# Editing an antibody Fv against a chemoreceptor zinc-binding domain

The target was a chemoreceptor zinc-binding domain-containing protein from Pseudomonadota.

Target sequence: MNFLEIISAHVRWKQRLLDYIADSSEKLDPALVGADDHCKLGKWIYGEGQAYAGLPHFEKVRAEHANFHKHAAAVVTFVNLGDHATAQQVLNGEYAKTSNSLKREIIVLAQEVGATPEP

Starting Fv, with heavy (HC) and light (LC) chains each numbered sequentially: VH: EVQLVESGGGLVQPGGSLRLSCAASGFTFIRSHMNWVRQAPGKGLEWVGEIKTKYVGGTTHYAESVKGRFTISRDDSKNSLYLQMNSLKTEDTAVYYCARLASPISFRPNDEDYFAPWGQGTTVTVSS VL: DIVMTQTPLSLSVTPGQPASISCKSSQSVKDIDGIIDLNWVLQKPGQSPQRLIYELSKRDSGVPDRFSGSGSGTDFTLKISRVEAEDVGVYYCMQDFDGYTFGQGTKLEIK

Predicted structure:
């Protein structure tokens, strides 16, 4: 999976959260959604990606990715409580801001990784 | 060329010990989690264990069938992976492969070749 | 552990005909991003294993497009649109969602 595919996976999250607002018959667990170490990017950040932890934008990607999952979990939490209005507000507010920031930081990190010499 | 080459296989008696080696080249070994997989005669593939990179503490994980008897280690300065096998049983008889199993993630803009290499294998026979 | 179950365990195919191999997982191998951690590995006679397909449907470099992976839920399929003599071997599905586990293998033969 390259960085464009990682961005696409995170862009698709918005539609998944919209779908969950519309139909929550199969319940999502906010604790699993909120964990930033269970997805592909998260497994890389806390796994093989640690080889790049010294790059200027590595920590920015880690932090924005953690916030992305935090806000996704908030949407799921409000849907599970029956508060769809607040879920939609989070999706359009803090989730959307974090999603856009994460995409930009992934692009910058990919440039930094590309400039790192192979051993 | 990406290459993994196992060595150290042979004939050993039950209760004995054997150390396998895997020499890696053509990819960034120090940045890769590495695995051992085995195949008993006429049987399918069985995962043995994984060692993670030093960047996450070099932690190891093992299949239940080998836990406590097998130890995986790595030497990043030599691009080498090792499997120490102790208290060997006849059911440990297999071809042993080193491999990179995890689906790769790359942030490199021009690197779209995500190798999951396997070695040629080394044969371990545990027999009286 | 996630158990991977393959059917059939053996398959004989006339050259040029399609082949289909099924794999079922004992639980979901779909991560929170919706990515399916399902792989197909081929071991040709006398050779070491090689990965063909990763993330359900993505072909590794150099794998012919006659190989395709698909599936949904816990049911997965490898298809070969036109079997060639070089396709002979044992095909394994493998999950890398939680640890690593392989199916029993499906032996593909030419009749």
């Amino acid at each position: 999976m390259n960085f464009l595919e990682i961005i696409s996976a995170h862009v698709r999250w918005k539609q998944r959260l919209l779908d969950y607002i519309a139909d929550s018959s199969e319940k999502l667990d906010p604790a699993l959604v909120g964990a930033d170490d269970h997805c592909k990017l998260g497994k890389w950040i806390y796994g093989e990606g640690q080889a790049y932890a010294g790059l200027p934008h590595f920590e920015k990607v880690r932090a924005e990715h953690a916030n992305f999952h935090k806000h996704a979990a908030a949407v799921v939490t409000f849907v599970n409580l029956g508060d769809h209005a607040t879920a939609q507000q989070v999706l359009n507010g803090e989730y959307a801001k974090t999603s856009n920031s994460l995409k930009r930081e992934i692009i910058v990190l990919a440039q930094e990784v590309g400039a790192t010499p192979e051993p | 060329e990406v290459q993994l080459v196992e060595s150290g296989g042979g004939l050993v008696q039950p209760g004995g010990s054997l150390r396998l080696s895997c020499a890696a080249s053509g990819f960034t070994f120090i940045r890769s989690h590495m695995n051992w997989v085995r195949q008993a005669p006429g049987k399918g593939l069985e995962w043995v264990g994984e060692i993670k990179t030093k960047y996450v503490g070099g932690t190891t994980h093992y299949a239940e069938s080998v836990k406590g008897r097998f130890t995986i280690s790595r030497d990043d300065s030599k691009n080498s992976l090792y499997l120490q096998m102790n208290s060997l049983k006849t059911e440990d008889t297999a071809v042993y492969y080193c491999a990179r199993l995890a689906s790769p993630i790359s942030f490199r803009p021009n690197d779209e070749d995500y190798f999951a290499p396997w070695g040629q294998g080394t044969t371990v026979t545990v027999s009286s | 552990d996630i158990v991977m179950t393959q059917t059939p365990l053996s398959l004989s195919v006339t050259p040029g005909q399609p082949a289909s191999i099924s794999c079922k997982s004992s639980q979901s191998v779909k991560d929170i991003d919706g990515i399916i951690d399902l792989n197909w590995v081929l071991q040709k006679p006398g050779q070491s294993p090689q990965r063909l397909i990763y993330e359900l449907s993505k072909r590794d470099s150099g794998v012919p497009d006659r190989f395709s992976g698909s599936g949904s839920g816990t049911d997965f399929t490898l298809k070969i649109s036109r079997v060639e003599a070089e396709d002979v071997g044992v095909y394994y599905c493998m999950q890398d969602f939680d640890g690593y586990t392989f199916g029993q293998g499906t032996k593909l033969e030419i009749k």

All structures, and all gains or losses in binding, were computed rather than measured.

## 1. HC Thr28His and HC Ile105Trp

With HC Thr28His and HC Ile105Trp, predicted affinity fell relative to the starting design, which remained the baseline. In CDR-H1, threonine had only grazed target Glu118, whereas histidine hydrogen-bonded to it. In CDR-H3, isoleucine had rested against target Lys40 and Trp44; tryptophan kept Lys40 but exchanged Trp44 for Met1 and Ile6. Neither edit could be blamed individually.

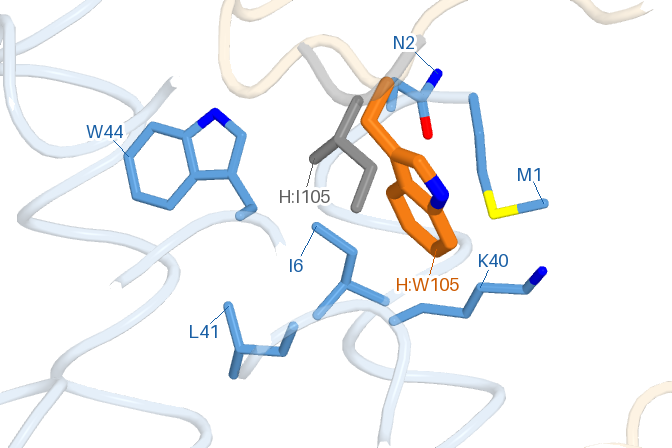
HC Ile105Trp, with the old side chain in gray, the new in orange, and target residues including Met1, Ile6, Lys40 and Trp44 in blue. Only one of the repeated predictions is pictured each time, with dashes for its possible hydrogen bonds; the text goes by what most predictions agree on, which may be fewer bonds.

## 2. HC Arg31Ile and HC Arg108Asn

HC Arg31Ile with HC Arg108Asn left predicted affinity about level, and neither was kept. HC Ile31 lay against target Ala51 and Pro119, where arginine had only brushed Glu48 and Glu118. HC Asn108 gave up arginine's hydrogen bonds to the target backbone at Val113 and Thr116, and its salt bridge to Glu118. The added packing may have offset those losses.

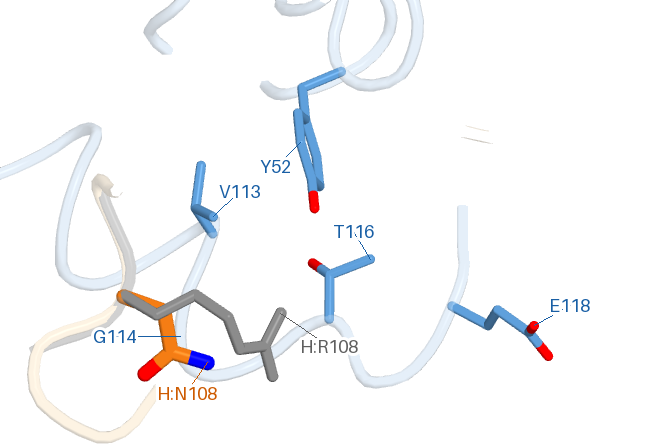
HC Arg108Asn beside target Val113, Gly114, Thr116 and Glu118.

## 3. HC Glu112Gly and LC Ile32Met

The variant carrying HC Glu112Gly and LC Ile32Met was predicted to bind better and became the baseline. HC position 112 had no lasting target contact before or after. In CDR-L1, isoleucine had touched target Trp13, Val33, His38 and Cys39, with a backbone hydrogen bond to Arg16. Methionine packed against Trp13 and Arg16 and bonded to both through its backbone.

The Fv also shifted, bringing HC Arg31 against target Glu48 and Gln50 and breaking the salt bridge from LC Asp31 to target Lys40. Either methionine's adaptable side chain or a more flexible, less acidic CDR-H3 could have helped.

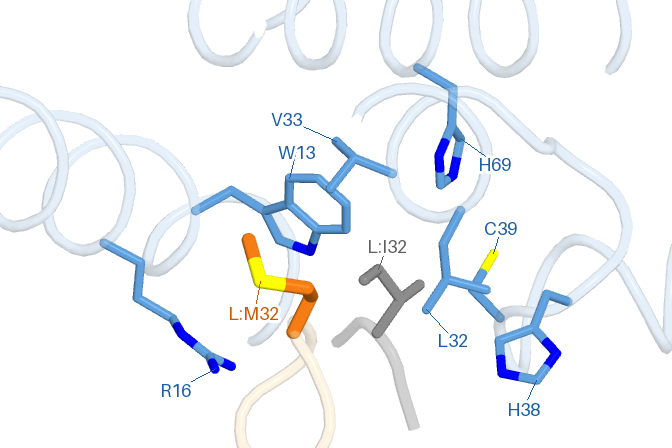
LC Ile32Met among target Trp13, Arg16, Val33, His38 and Cys39.

## 4. HC Asn110Thr

Predicted affinity held steady with HC Asn110Thr, so the baseline stood. Asparagine at this CDR-H3 position had no stable partner on the target. Threonine hydrogen-bonded to target Glu118, but such a bond may do little more than replace one to water.

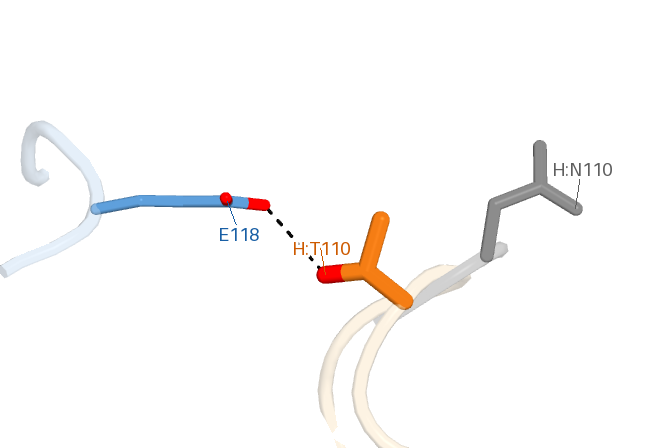
HC Asn110Thr next to target Glu118.

## 5. LC Met32Lys

LC Met32Lys was predicted to bind worse, and methionine stayed. Lysine preserved the backbone hydrogen bond to target Arg16 but lost the packing against Trp13 and Arg16, settling against His38. The Fv moved, and HC Arg31 lost its contacts with target Glu48 and Gln50. A charged tip probably suited the aromatic ring and neighboring arginine less well than a nonpolar side chain did.

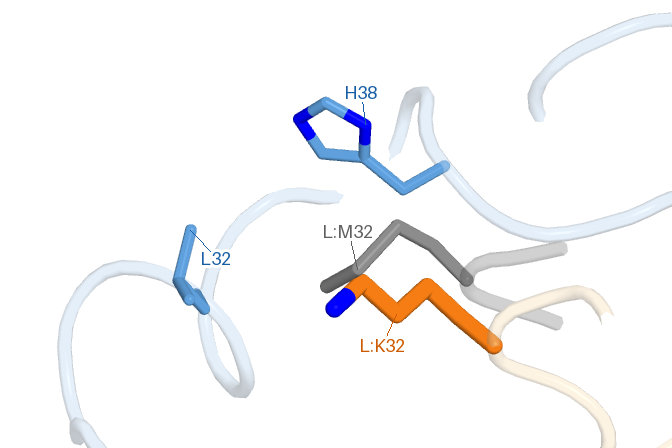
LC Met32Lys near target Leu32 and His38, with the old binder superimposed on the new pose.

## 6. HC His33Phe

Predicted affinity rose with HC His33Phe, which was carried forward. This CDR-H1 histidine had leaned on target Tyr46 and hydrogen-bonded to the backbone of Lys43; phenylalanine kept only the Tyr46 contact. Elsewhere, some hydrogen bonds disappeared while salt bridges formed from HC Arg31 to target Glu48 and from LC Asp31 to target Lys40. A less polar ring, cheaper to strip of water, may have been the better partner for Tyr46.

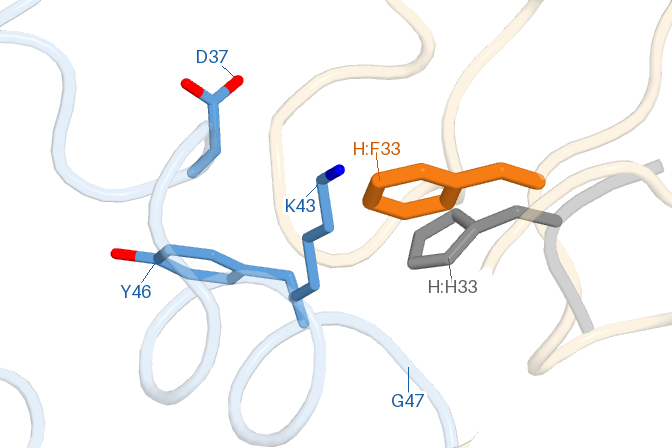
HC His33Phe with target Asp37, Lys43, Tyr46 and Gly47.

## 7. HC Tyr55Val, HC Arg100Tyr and LC Asp37Tyr

Combining HC Tyr55Val, HC Arg100Tyr and LC Asp37Tyr made predicted affinity fall sharply, and all were discarded. In the baseline, HC Tyr55 had lain against target Tyr46 and Gln50, while HC Arg100 and LC Asp37 had formed salt bridges with target Glu48 and Lys40, respectively. The variant could not be placed reliably on the target, so its contacts were unknown. Removing a packing ring and both charge pairs at once was plausibly too much.

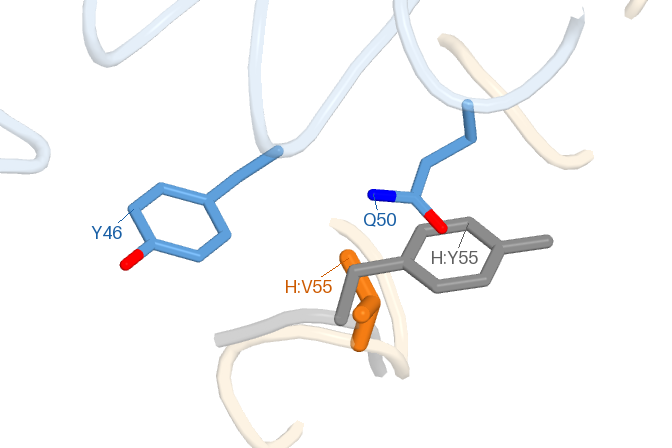
HC Tyr55Val shown with target Tyr46 and Gln50.

## 8. HC Tyr55Gly

HC Tyr55Gly was predicted to bind far worse and was dropped. Tyrosine in CDR-H2 had covered target Tyr46 and Gln50, whereas glycine scarcely reached Tyr46. More distant contacts went too, including the salt bridge from HC Arg31 to target Glu48. This single edit suggested that the ring was an anchor, although glycine may also have loosened the loop.

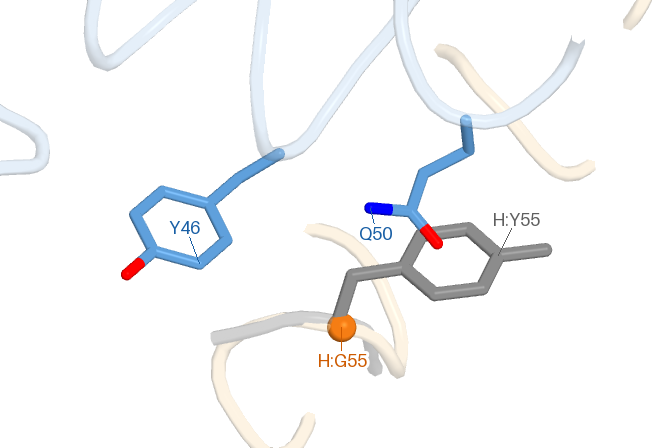
HC Tyr55Gly opposite target Tyr46 and Gln50.

## 9. HC Phe107Leu

HC Phe107Leu made little difference to predicted affinity and was not adopted. The CDR-H3 phenylalanine had sat among target Phe3, Ile6, Leu41, Trp44 and Ala110. Leucine retained Phe3, Ile6 and Trp44 and added Asn2, so this hydrophobic patch apparently did not require an aromatic ring.

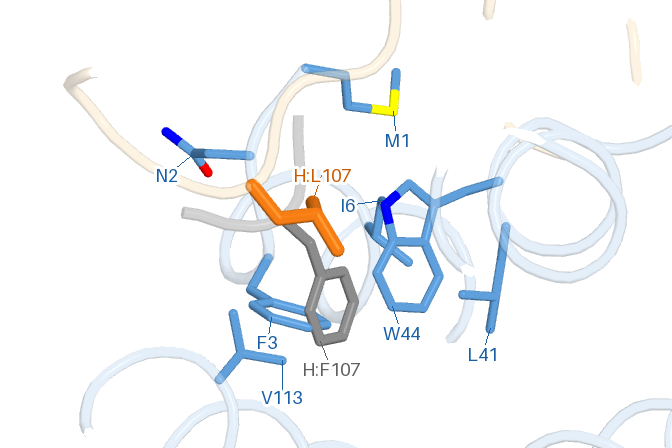
HC Phe107Leu among target Asn2, Phe3, Ile6, Leu41 and Trp44.

## 10. HC Ile105Trp, HC Asn110Thr and LC Ile35Thr

With HC Ile105Trp, HC Asn110Thr and LC Ile35Thr together, predicted affinity rose, giving a new baseline. HC Trp105 kept isoleucine's contacts with target Lys40 and Trp44, extended to Asn2, Ile6 and Leu41, and hydrogen-bonded to Glu5. HC Thr110 bonded to target Glu118. LC Thr35 lost isoleucine's contact with target Met1 but added a hydrogen bond to Lys40, whose salt bridge moved from LC Asp31 to LC Glu55.

No single edit could take the credit. HC Asn110Thr alone had been neutral, and tryptophan had been part of the poorer variant 1, where it missed target Trp44. Its fit seemed to depend on the surrounding residues and pose.

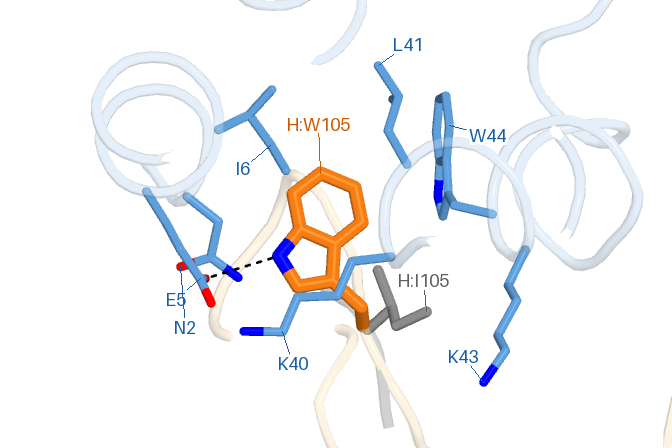
HC Ile105Trp among target Asn2, Glu5, Ile6, Lys40, Leu41 and Trp44.

## 11. HC Arg31Ile, HC Pro109His and LC Asp31Gln

The combination of HC Arg31Ile, HC Pro109His and LC Asp31Gln was predicted to bind worse and was set aside. HC Ile31 kept target Gly47 and Glu48 but lacked arginine's reach to Gln50 and Ala51. HC His109 gained packing against target Asn2, and LC Gln31 against target His38. Losses elsewhere may have outweighed these gains, among them the salt bridge from HC Arg100 to target Glu48 and the hydrogen bond from HC Trp105 to target Glu5.

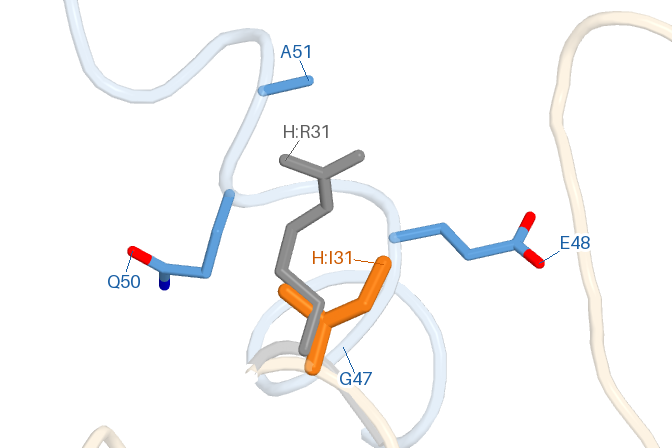
HC Arg31Ile alongside target Gly47, Glu48, Gln50 and Ala51.

## 12. HC Arg108Thr, LC Thr35Pro and LC Asp37Tyr

Predicted affinity fell steeply with HC Arg108Thr, LC Thr35Pro and LC Asp37Tyr, leaving the baseline unchanged. HC Thr108 lost arginine's hydrogen bonds to the target backbone at Val113 and Thr116. LC Pro35 still touched target Lys40 but had no hydroxyl to bond with it, and LC Tyr37, like the aspartate before it, made only glancing contacts. The missing bonds were a plausible cause, though HC Arg108 had been replaced without net cost in variant 2.

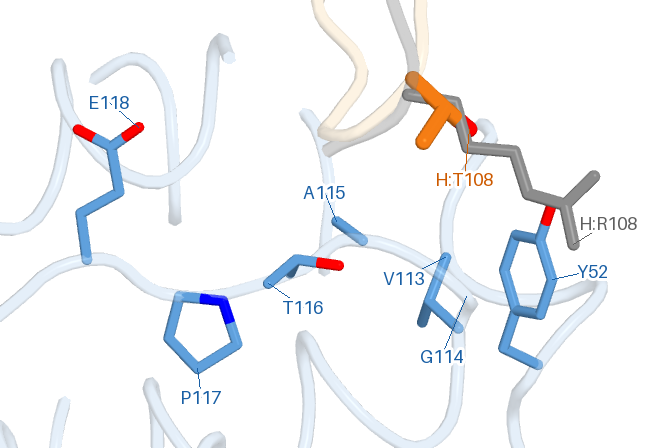
HC Arg108Thr near target Tyr52, Val113, Thr116 and Glu118.

## 13. HC Tyr55Phe

HC Tyr55Phe was predicted to bind about as well as the baseline, which kept tyrosine. Both rings rested on target Tyr46 and Gln50. Together with the glycine variant, this implied that the ring mattered and the hydroxyl was dispensable.

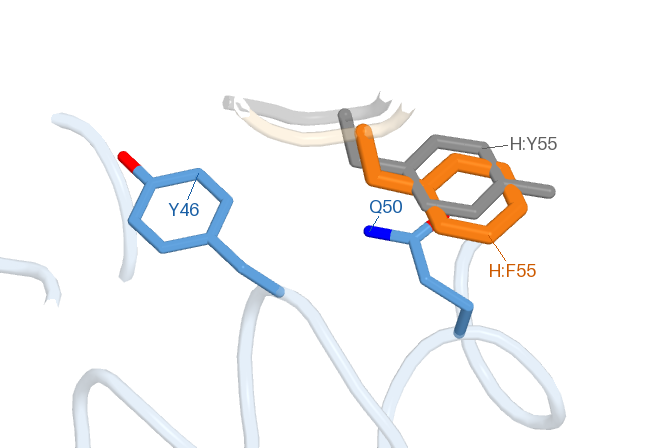
HC Tyr55Phe beside target Tyr46 and Gln50.

## 14. HC Lys52Arg

Predicted affinity hardly moved with HC Lys52Arg, and lysine stayed. Both CDR-H2 side chains packed against target Asp37 and formed a salt bridge with it. Arginine added a hydrogen bond to that residue's backbone but came close to target Lys43, whose positive charge may have cancelled the benefit.

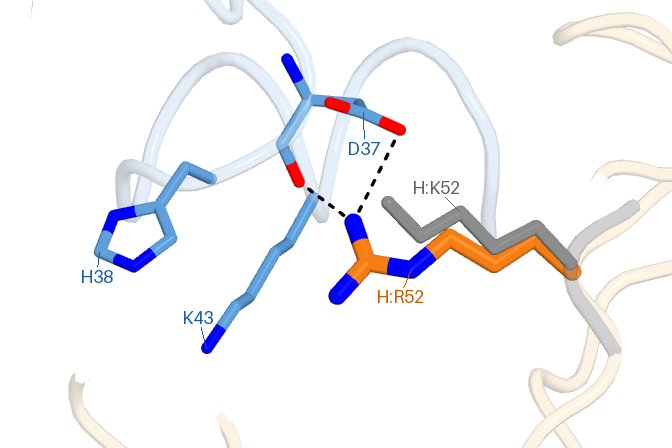
HC Lys52Arg with target Asp37, His38 and Lys43.

## 15. HC Pro109Tyr, LC Thr35Ala and LC Phe97Pro

A variant with HC Pro109Tyr, LC Thr35Ala and LC Phe97Pro was predicted to bind worse and was not kept. HC Tyr109 found no stable contact where proline had skimmed target Asn2. LC Ala35 lost the hydrogen bond and most of the contact with target Lys40. In CDR-L3, proline removed phenylalanine's packing against target Leu32 and its backbone hydrogen bond to His38. Either LC loss could have contributed, but neither was tested alone.

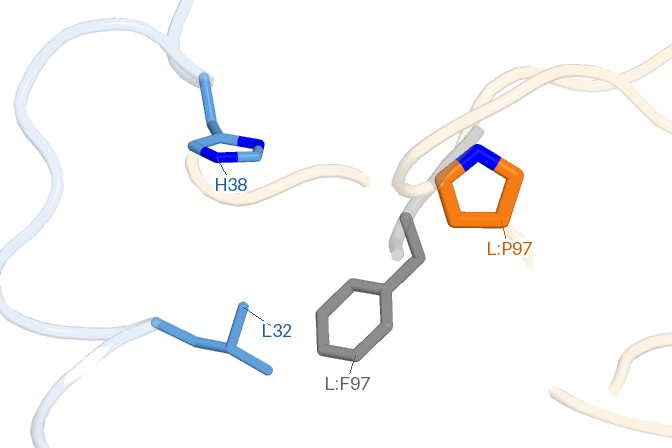
LC Phe97Pro near target Leu32 and His38.

## 16. HC Thr110Ser

HC Thr110Ser left predicted affinity essentially unchanged, and threonine was retained. Serine did not maintain the hydrogen bond to target Glu118. As in variant 4, that bond appeared to count for little.

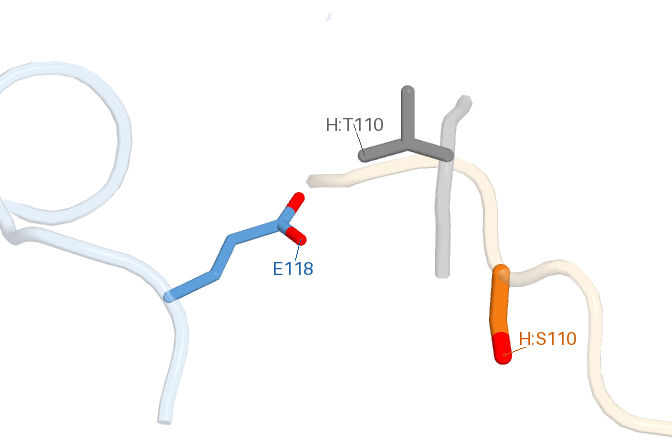
HC Thr110Ser next to target Glu118.

## The final design

Variant 10 was the best overall and was predicted to bind far better than the start, with a confidently modelled interface. Its HC carried His33Phe, Ile105Trp, Asn110Thr and Glu112Gly, and its LC carried Ile32Met and Ile35Thr.

Final sequence: VH: EVQLVESGGGLVQPGGSLRLSCAASGFTFIRSFMNWVRQAPGKGLEWVGEIKTKYVGGTTHYAESVKGRFTISRDDSKNSLYLQMNSLKTEDTAVYYCARLASPWSFRPTDGDYFAPWGQGTTVTVSS VL: DIVMTQTPLSLSVTPGQPASISCKSSQSVKDMDGTIDLNWVLQKPGQSPQRLIYELSKRDSGVPDRFSGSGSGTDFTLKISRVEAEDVGVYYCMQDFDGYTFGQGTKLEIK

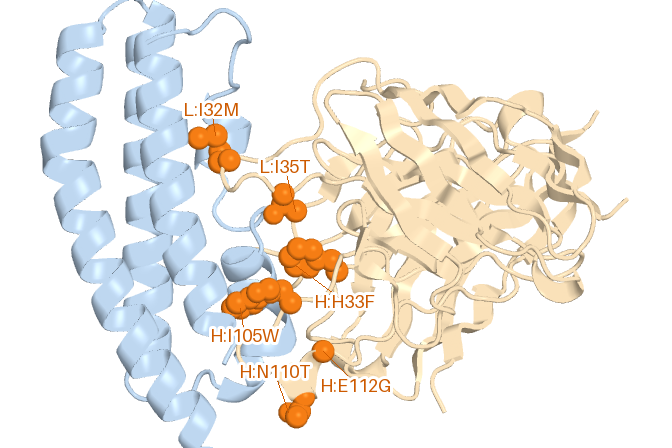
The whole final complex, with the target in pale blue, the binder in pale orange, and side chains that differ from the start as orange spheres.

## What the predictions favored

Single edits gave the clearest guidance. The predictions favored aromatic rings against target Tyr46: phenylalanine over histidine at HC 33, and tyrosine or phenylalanine at HC 55. At LC 32, they favored nonpolar methionine beside target Trp13 and Arg16. At HC 107, either phenylalanine or leucine served for the hydrophobic patch around target Phe3 and Trp44.

Evidence from combined edits was less certain. It supported tryptophan at HC 105, when it reached target Trp44, and a small hydrogen-bonding side chain at LC 35 facing target Lys40. The best model also paired HC Lys52 and HC Arg100 with target Asp37 and Glu48, held the target's C-terminal backbone with HC Arg108, and placed LC Phe97 on target Leu32.

The predictions argued against removing the ring at HC 55, putting lysine at LC 32, or giving up several polar contacts together. Both variants containing LC Asp37Tyr fared far worse, as did one of those introducing an LC proline, while the other was plainly worse; none of these edits was isolated. Extra hydrogen bonds to target Glu118 offered little predicted benefit.